Student: The target's only histidine sits on a helix at this site, and its ring can both stack and hydrogen-bond. How does an antibody Fv fit such a surface?

The target is a DUF3606 domain-containing protein from Luteibacter anthropi: MNVVGINTTDLSKIRIDINQATDLRYWMRNLGVTAHELCLAVAAAGDVPTDVRAEIRRRRRMFAPDRA

The starting Fv is: VH: QVQLQQPGAEVVKPGASVRLSCKASGYTFHLYFMNWVKQRPGQGLEWIGNIIPELDIVNHNEKFKSKATLTADTSSSTAYMQLSSLTSDDSAVYYCARMLFSRLAFDYWGQGTTLTVSS VL: DVQMTQSPASLSVSVGETVTITCRASENVEKFLAWYQQKQGKSPQLLVYAASKLEAGVPSRFSGSGSGTQYSLKINSLQSEDFGSYYCQHLYSYPLTFGSGTKLEIK

In silico complex, binder last:
């Protein structure tokens, strides 16, 4: 397959492995969260990045409007 | 087999500093939270803070932020906690405890170091 | 900070009885809650994580339950080796606060 500047690998198959330090660091940076926030989100939502991002957004809504 | 080894006792004078150690074996040290917990005689448990050794990320209970300094040496699989400006209120048993990223609980604990701050 | 209120502070019971220890959080901790047993002179040991999941090797007479702000540890058919202190802990947010503890004494 010709992948001109992109990889056609199905990105929906990517999984977060918080037990790997490089993965933990990458997803902390990519999602803009602390290690603990990432651990909570994976524990609650599983290891699919879109599910984890949604869980992080849900948690931040719980803390932001009524606590600021 | 997971083990967290701590010295049994330390006796220090008020105003001094002490560095407590927690040597880990039986698992990949740098991939887990290492937590520190204080227990005063006859009292409950108080979380001090934790470190992620590989990332050198430290989190403190705000109560202990100026009292405790958390470090780790990944080459020796040892976590350290330095307690500064010691007073009698610092006399306690100090535990280290492992927490997995994928399971939030302290699943293995050291035997504790009994710190006595005495003139 | 999330405050943890644990009750009772102490309890004197006989072997074979059923005991329930409760823990109330000042806000929803979403089942990020653990229970520990500490026998006299020993370090704590994990019993339950994620509010209701039993740690490997822990006898099935122990069970955890609850959600939101209310959590319980139940010990069915108490054995003589179960005496000691019990602590809850939330892992929801920093600081990772413990309950004040429950001392379980065998009559």
């Amino acid at each position: 397959m010709n992948v001109v500047g992109i990889n056609t690998t199905d990105l929906s198959k990517i999984r977060i492995d918080i037990n790997q330090a490089t993965d933990l660091r990458y997803w902390m940076r990519n999602l803009g969260v602390t290690a603990h926030e990432l651990c909570l989100a994976v524990a609650a939502a599983g290891d699919v990045p879109t599910d984890v991002r949604a869980e992080i957004r849900r948690r931040r809504r719980m803390f932001a409007p009524d606590r600021a | 087999q997971v083990q967290l080894q701590q010295p049994g006792a330390e006796v220090v004078k008020p105003g001094a500093s002490v560095r407590l150690s927690c040597k880990a074996s039986g698992y990949t040290f740098h991939l887990y939270f290492m937590n520190w917990v204080k227990q005063r005689p006859g009292q409950g448990l108080e979380w001090i803070g934790n470190i992620i050794p590989e990332l050198d990320i430290v989190n403190h209970n705000e109560k202990f932020k100026s009292k405790a300094t958390l470090t780790a040496d990944t080459s020796s699989s040892t976590a350290y906690m330095q307690l500064s400006s010691l007073t009698s209120d610092d006399s306690a048993v100090y535990y280290c405890a492992r927490m997995l990223f994928s399971r939030l609980a302290f699943d293995y604990w050291g035997q504790g170091t009994t710190l006595t701050v005495s003139s | 900070d999330v405050q943890m209120t644990q009750s009772p502070a102490s309890l004197s019971v006989s072997v074979g009885e059923t005991v329930t220890i409760t823990c109330r959080a000042s806000e929803n901790v979403e089942k990020f809650l653990a229970w520990y047993q500490q026998k006299q002179g020993k370090s704590p040991q994990l019993l339950v994580y994620a509010a209701s999941k039993l740690e490997a090797g822990v006898p099935s007479r122990f069970s955890g339950s609850g959600s939101g702000t209310q959590y319980s540890l139940k010990i069915n058919s108490l054995q003589s080796e179960d005496f000691g202190s019990y602590y809850c802990q939330h892992l929801y947010s920093y600081p990772l606060t413990f309950g004040s503890g429950t001392k379980l004494e065998i009559k």

Tutor: Nothing here is measured in a lab; the structures are computed, and each effect is judged from the predicted interface. Numbering runs sequentially along each chain, and residues without VH or VL are the target's. The starting Fv has no reliable binding pose.

Student: Does VH H30->K/V58->T reduce its affinity for the target?

Tutor: No, it raises predicted affinity, and this becomes the current lead. A pose emerges, but neither residue, in CDR-H1 and CDR-H2 respectively, touches the target steadily, so contacts don't explain the gain.

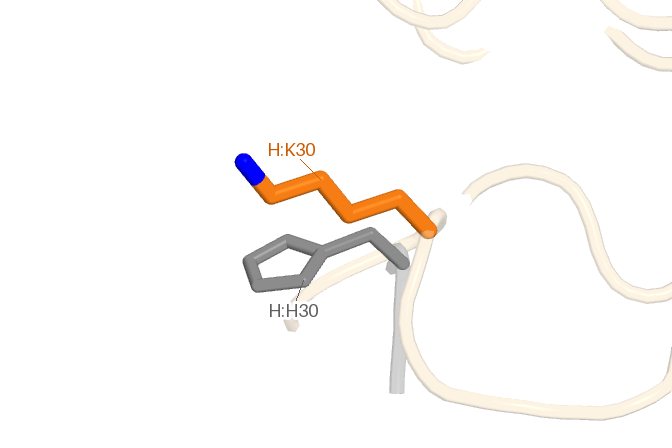
VH H30->K, with no target residue near enough to draw; close-ups show old side chains gray, new ones orange and target residues blue. Throughout, dashed lines are the polar contacts of just the one model drawn; the description keeps to bonds found in a majority of the models.

Student: Is VH S102->R/VL E30->L likely to strengthen binding?

Tutor: No, it probably weakens it greatly, and the pose becomes uncertain. VL E30 forms salt bridges with R58 and R59, despite nearby E55, and leucine cannot. Arginine also adds bulk where VH S102 grazes I18 and N19. Either replacement could be responsible.

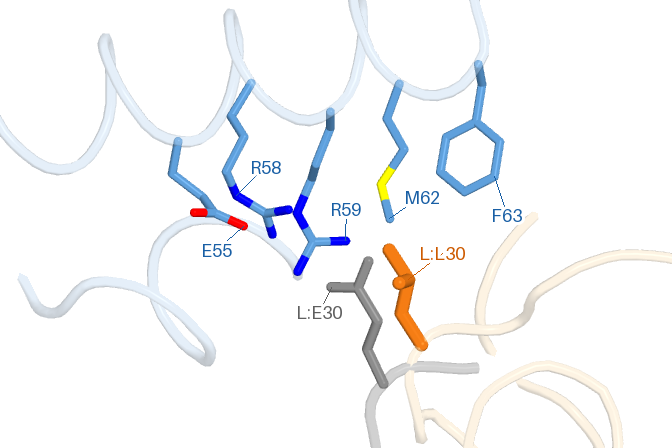
VL E30->L with E55, R58, R59, M62 and F63.

Student: After VH S102->D alone, does the binder attach better?

Tutor: No, it is predicted to attach less well. The serine in CDR-H3 only brushes I18 and N19, and with aspartate there is no dependable pose to reveal a cause.

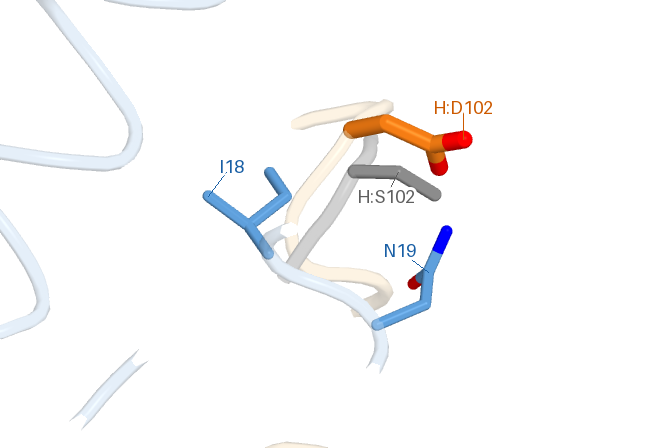
VH S102->D with I18 and N19.

Student: Would swapping the current lead for VH L31->F/I52->M improve our hit?

Tutor: No, it is a predicted setback, with no settled pose. VH L31 rests against A21 and VH I52 skims A35. A bigger ring or longer chain may fit poorly there, but the two effects can't be separated.

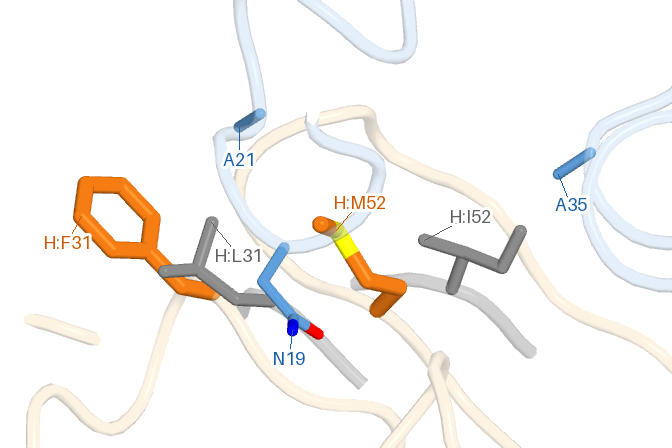
VH L31->F/I52->M with N19, A21 and A35.

Student: What happens to binding with VH F106->M?

Tutor: Predicted binding is roughly unchanged. Neither side chain at this CDR-H3 position keeps contact with the target, and the current lead stays.

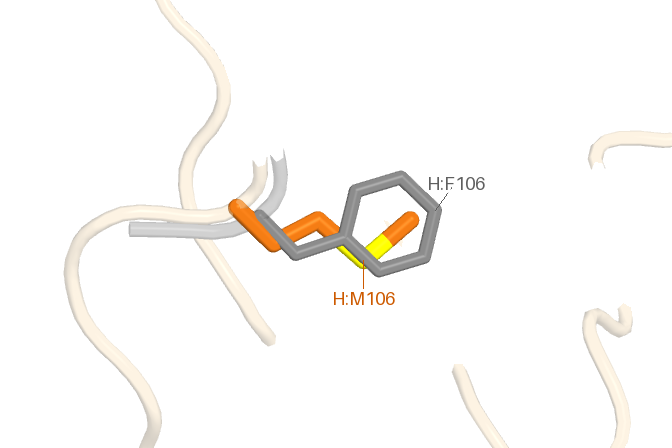
VH F106->M, with no target residue near enough to draw.

Student: Does VH E54->Q/F101->L reduce affinity?

Tutor: Yes, predicted affinity falls sharply, and no trustworthy pose remains. VH E54 lies against A21, while VH F101 covers the hydrophobic patch of I18, L24 and C39. The pair removes a charge and a ring together, so neither can be singled out.

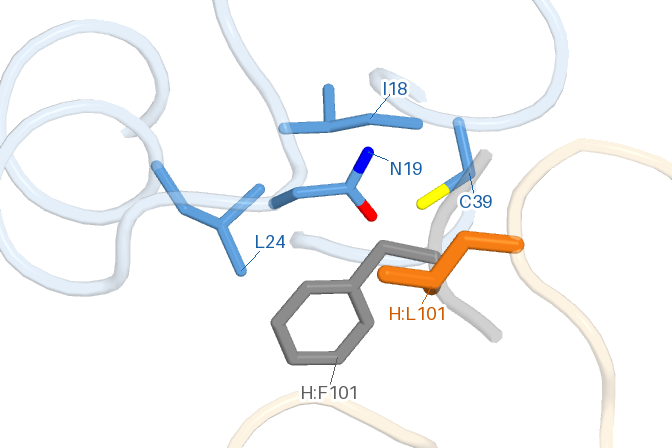
VH F101->L with I18, N19, L24 and C39.

Student: Is VL F32->N likely to strengthen binding?

Tutor: Yes, very substantially in the prediction, making it the current lead. In CDR-L1, phenylalanine touches L40 and A43; asparagine keeps only L40. Meanwhile VH L31 gains N19 and Q20, and VH F33 trades C39 for H36. The smaller side chain may let the whole Fv seat better.

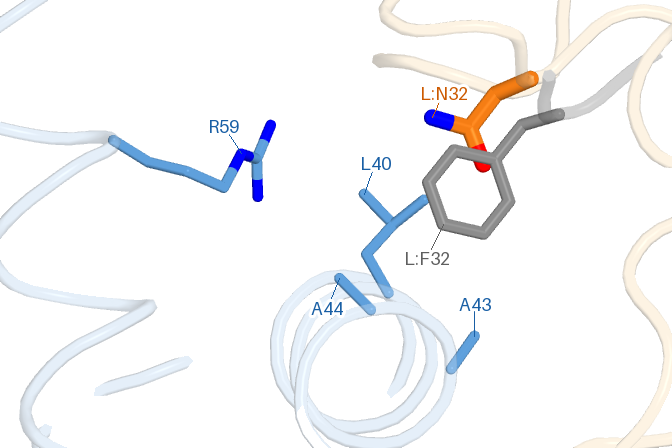
VL F32->N with L40, A43, A44 and R59.

Student: After VH L104->E/VL Y92->F, does the binder attach better?

Tutor: No, it is expected to attach far less well, with no clear pose. VH L104 nestles against H36, C39 and L40, where burying a charge is plausibly costly. VL Y92 lies on R59 and F63 and hydrogen-bonds to R59 through the backbone. Phenylalanine could preserve that, so I suspect the glutamate, though it isn't tested alone.

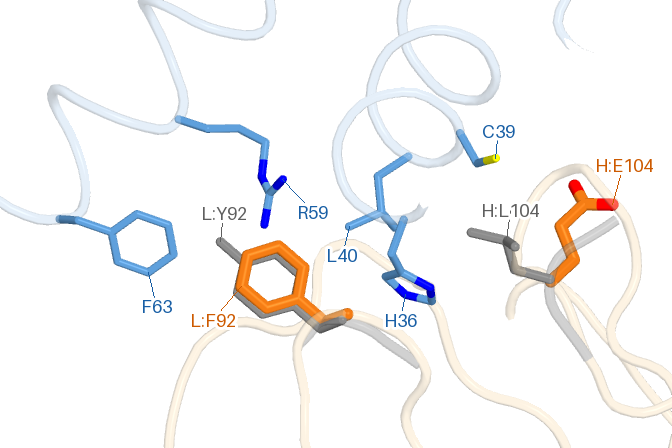
VH L104->E/VL Y92->F laid onto the earlier design's pose, with H36, C39, L40, R59 and F63.

Student: Would switching to VL N32->Q/Y92->M improve our hit?

Tutor: No, the model shows a setback. Glutamine still touches L40, but methionine keeps only F63, losing both the packing and the hydrogen bond with R59. VH L31 also leaves N19, Q20 and A21. New contacts with M28 and F63 apparently don't compensate.

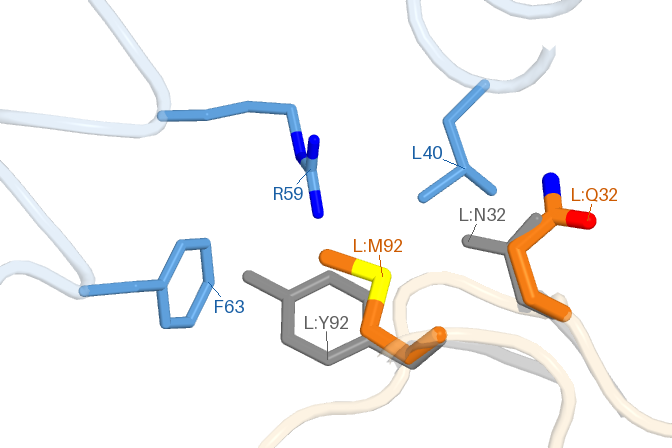
VL N32->Q/Y92->M with L40, R59 and F63.

Student: What happens if we go with VH L55->M/VL L91->Y?

Tutor: Computed binding hardly moves, so the current lead stands. Methionine adds L24 to the leucine's R25 contact. VL position 91 keeps its backbone hydrogen bond to H36, which needs no particular side chain. VL Y94 gains a hydrogen bond to H36, but VH L31 loses N19, Q20 and A21, perhaps cancelling the gains.

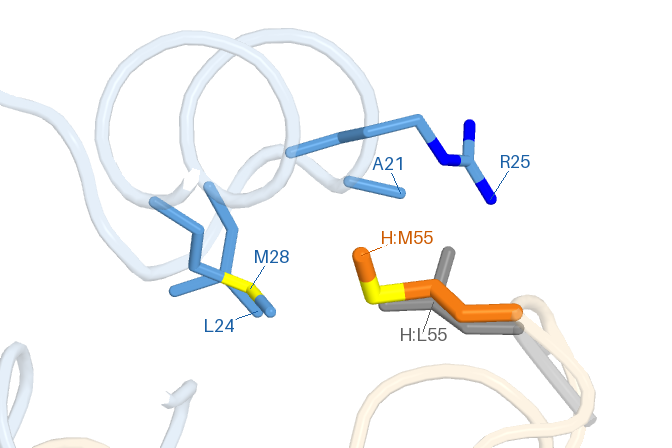
VH L55->M with A21, L24, R25 and M28.

Student: Does VH F101->L by itself reduce affinity?

Tutor: No, it raises predicted affinity and gives us a new current lead. Leucine covers I18, L24 and C39 just as the ring does, and VH I57 now reaches M28. The patch seems not to need an aromatic. The earlier loss may therefore reflect VH E54->Q or that older background.

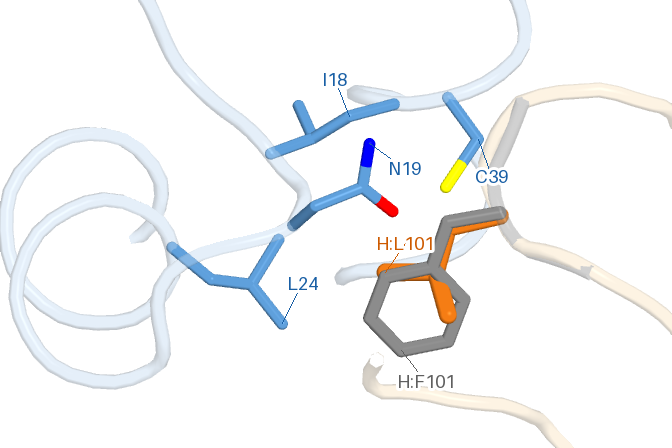
VH F101->L with I18, N19, L24 and C39.

Student: Is VL N28->T likely to strengthen binding?

Tutor: No, it is probably neutral, and we don't keep it. Threonine touches M62, where asparagine has no steady partner. VH L55 gains a backbone hydrogen bond to R25, while VH M99 loses H36. Extra contacts need not mean a better design.

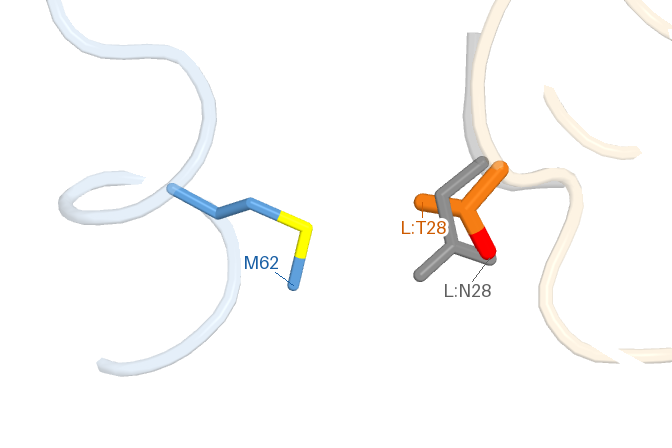
VL N28->T with M62.

Student: After VH L55->Q, does the binder attach better?

Tutor: No, predicted attachment is much poorer, and the pose is no longer reliable. In the current lead, this CDR-H2 leucine sits against A21, L24 and R25. A polar amide probably suits that largely hydrocarbon surface badly.

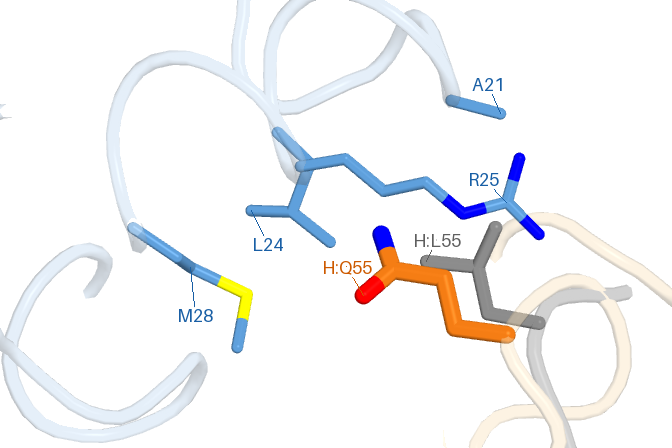
VH L55->Q laid onto the earlier design's pose, with A21, L24, R25 and M28.

Student: Would swapping in VH S102->D/VL N32->F improve our hit?

Tutor: No, it is a computed setback. Aspartate turns serine's glancing contact into a hydrogen bond with N19, VH K30 reaches N19 too, and the restored ring touches A43 as well as L40. However, VH M99 and VH L104 both lose H36.

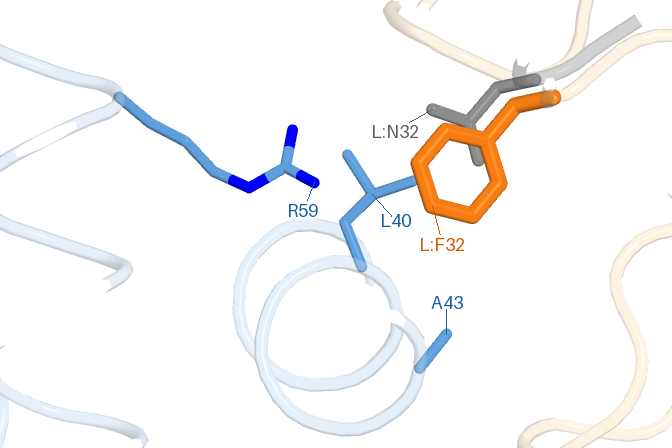
VL N32->F with L40, A43 and R59.

Student: What happens with just VH S102->D on the current lead?

Tutor: Modelled binding is roughly unchanged, so it isn't adopted. Both N19 contacts appear again and VH M99 loses H36, but VH L104 holds on. That points to VL F32 as the previous step's problem. Aspartate's effect seems to depend on background, since it is unfavorable earlier.

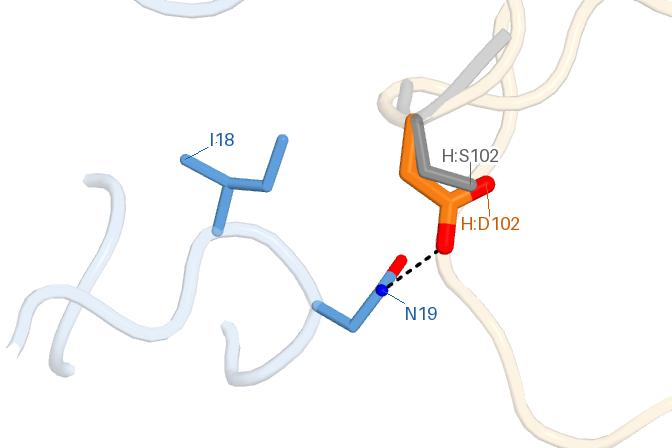
VH S102->D with I18 and N19.

Student: Does VH F29->S/S102->D reduce affinity?

Tutor: No, predicted affinity rises, and this is now the current lead. VH D102 hydrogen-bonds to N19, VH K30 leans on it, and VH M99 loses H36, all as with aspartate alone. The addition is a backbone hydrogen bond from VH L31 to N19. VH position 29 has no steady target contact either way, so serine may help indirectly, by letting CDR-H1 shift.

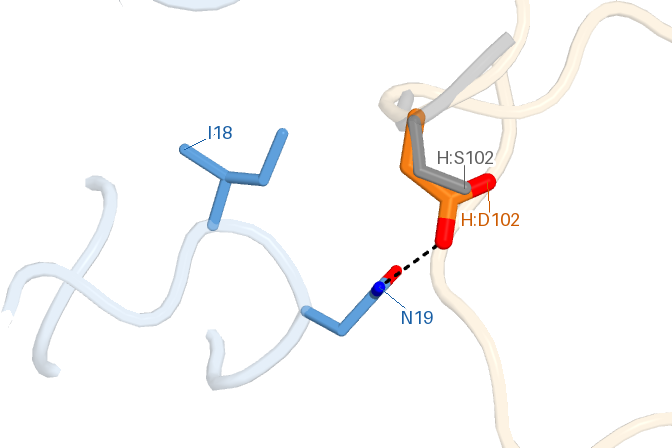
VH S102->D with I18 and N19.

Student: Is VH L55->I likely to strengthen binding?

Tutor: No, it is probably neutral, and leucine stays. Isoleucine still meets A21, L24 and R25, though the backbone hydrogen bond to R25 goes. Hydrophobic packing seems to matter more here than that bond.

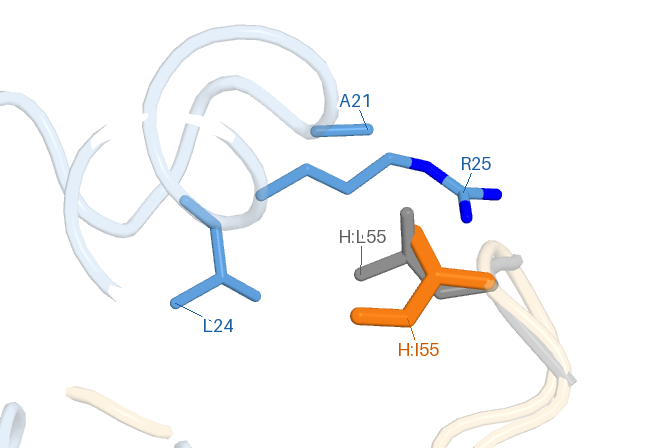
VH L55->I with A21, L24 and R25.

Student: Which design is best overall?

Tutor: The one carrying VH F29->S/H30->K/V58->T/F101->L/S102->D and VL F32->N. It is predicted to bind far better than the start, with a confidently modelled interface.

Its sequence is: VH: QVQLQQPGAEVVKPGASVRLSCKASGYTSKLYFMNWVKQRPGQGLEWIGNIIPELDITNHNEKFKSKATLTADTSSSTAYMQLSSLTSDDSAVYYCARMLLDRLAFDYWGQGTTLTVSS VL: DVQMTQSPASLSVSVGETVTITCRASENVEKNLAWYQQKQGKSPQLLVYAASKLEAGVPSRFSGSGSGTQYSLKINSLQSEDFGSYYCQHLYSYPLTFGSGTKLEIK

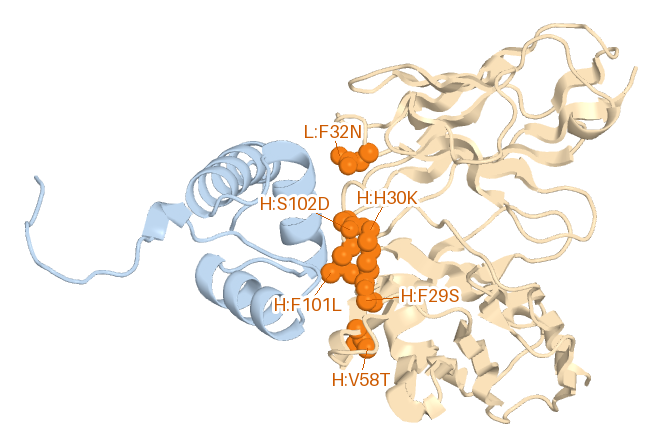
The whole final complex, with the target pale blue, the binder pale orange and side chains that differ from the start as orange spheres.

Student: So what does this target want from a binder?

Tutor: The predictions favor hydrophobic side chains across the middle: leucine at VH 101 on I18, L24 and C39, and leucine or isoleucine at VH 55 on A21, L24 and R25. H36 is surrounded by VH F33, VH L104, VL Y94 and VL L96, and hydrogen-bonds to the VL L91 backbone. Beside L40, they favor a small asparagine at VL 32.

At one edge, N19 is held by VH K30, VH L31 and VH D102, with the aspartate paying off only alongside VH S29. At the other, VL E30 pairs with R58 and R59, and VL Y92 covers R59 and F63.

They argue against glutamine at VH 55 and phenylalanine at VL 32. Less certainly, because these replacements come in pairs, they disfavor a charge at VH 104 and losing the VL E30 acid or the VL Y92 ring.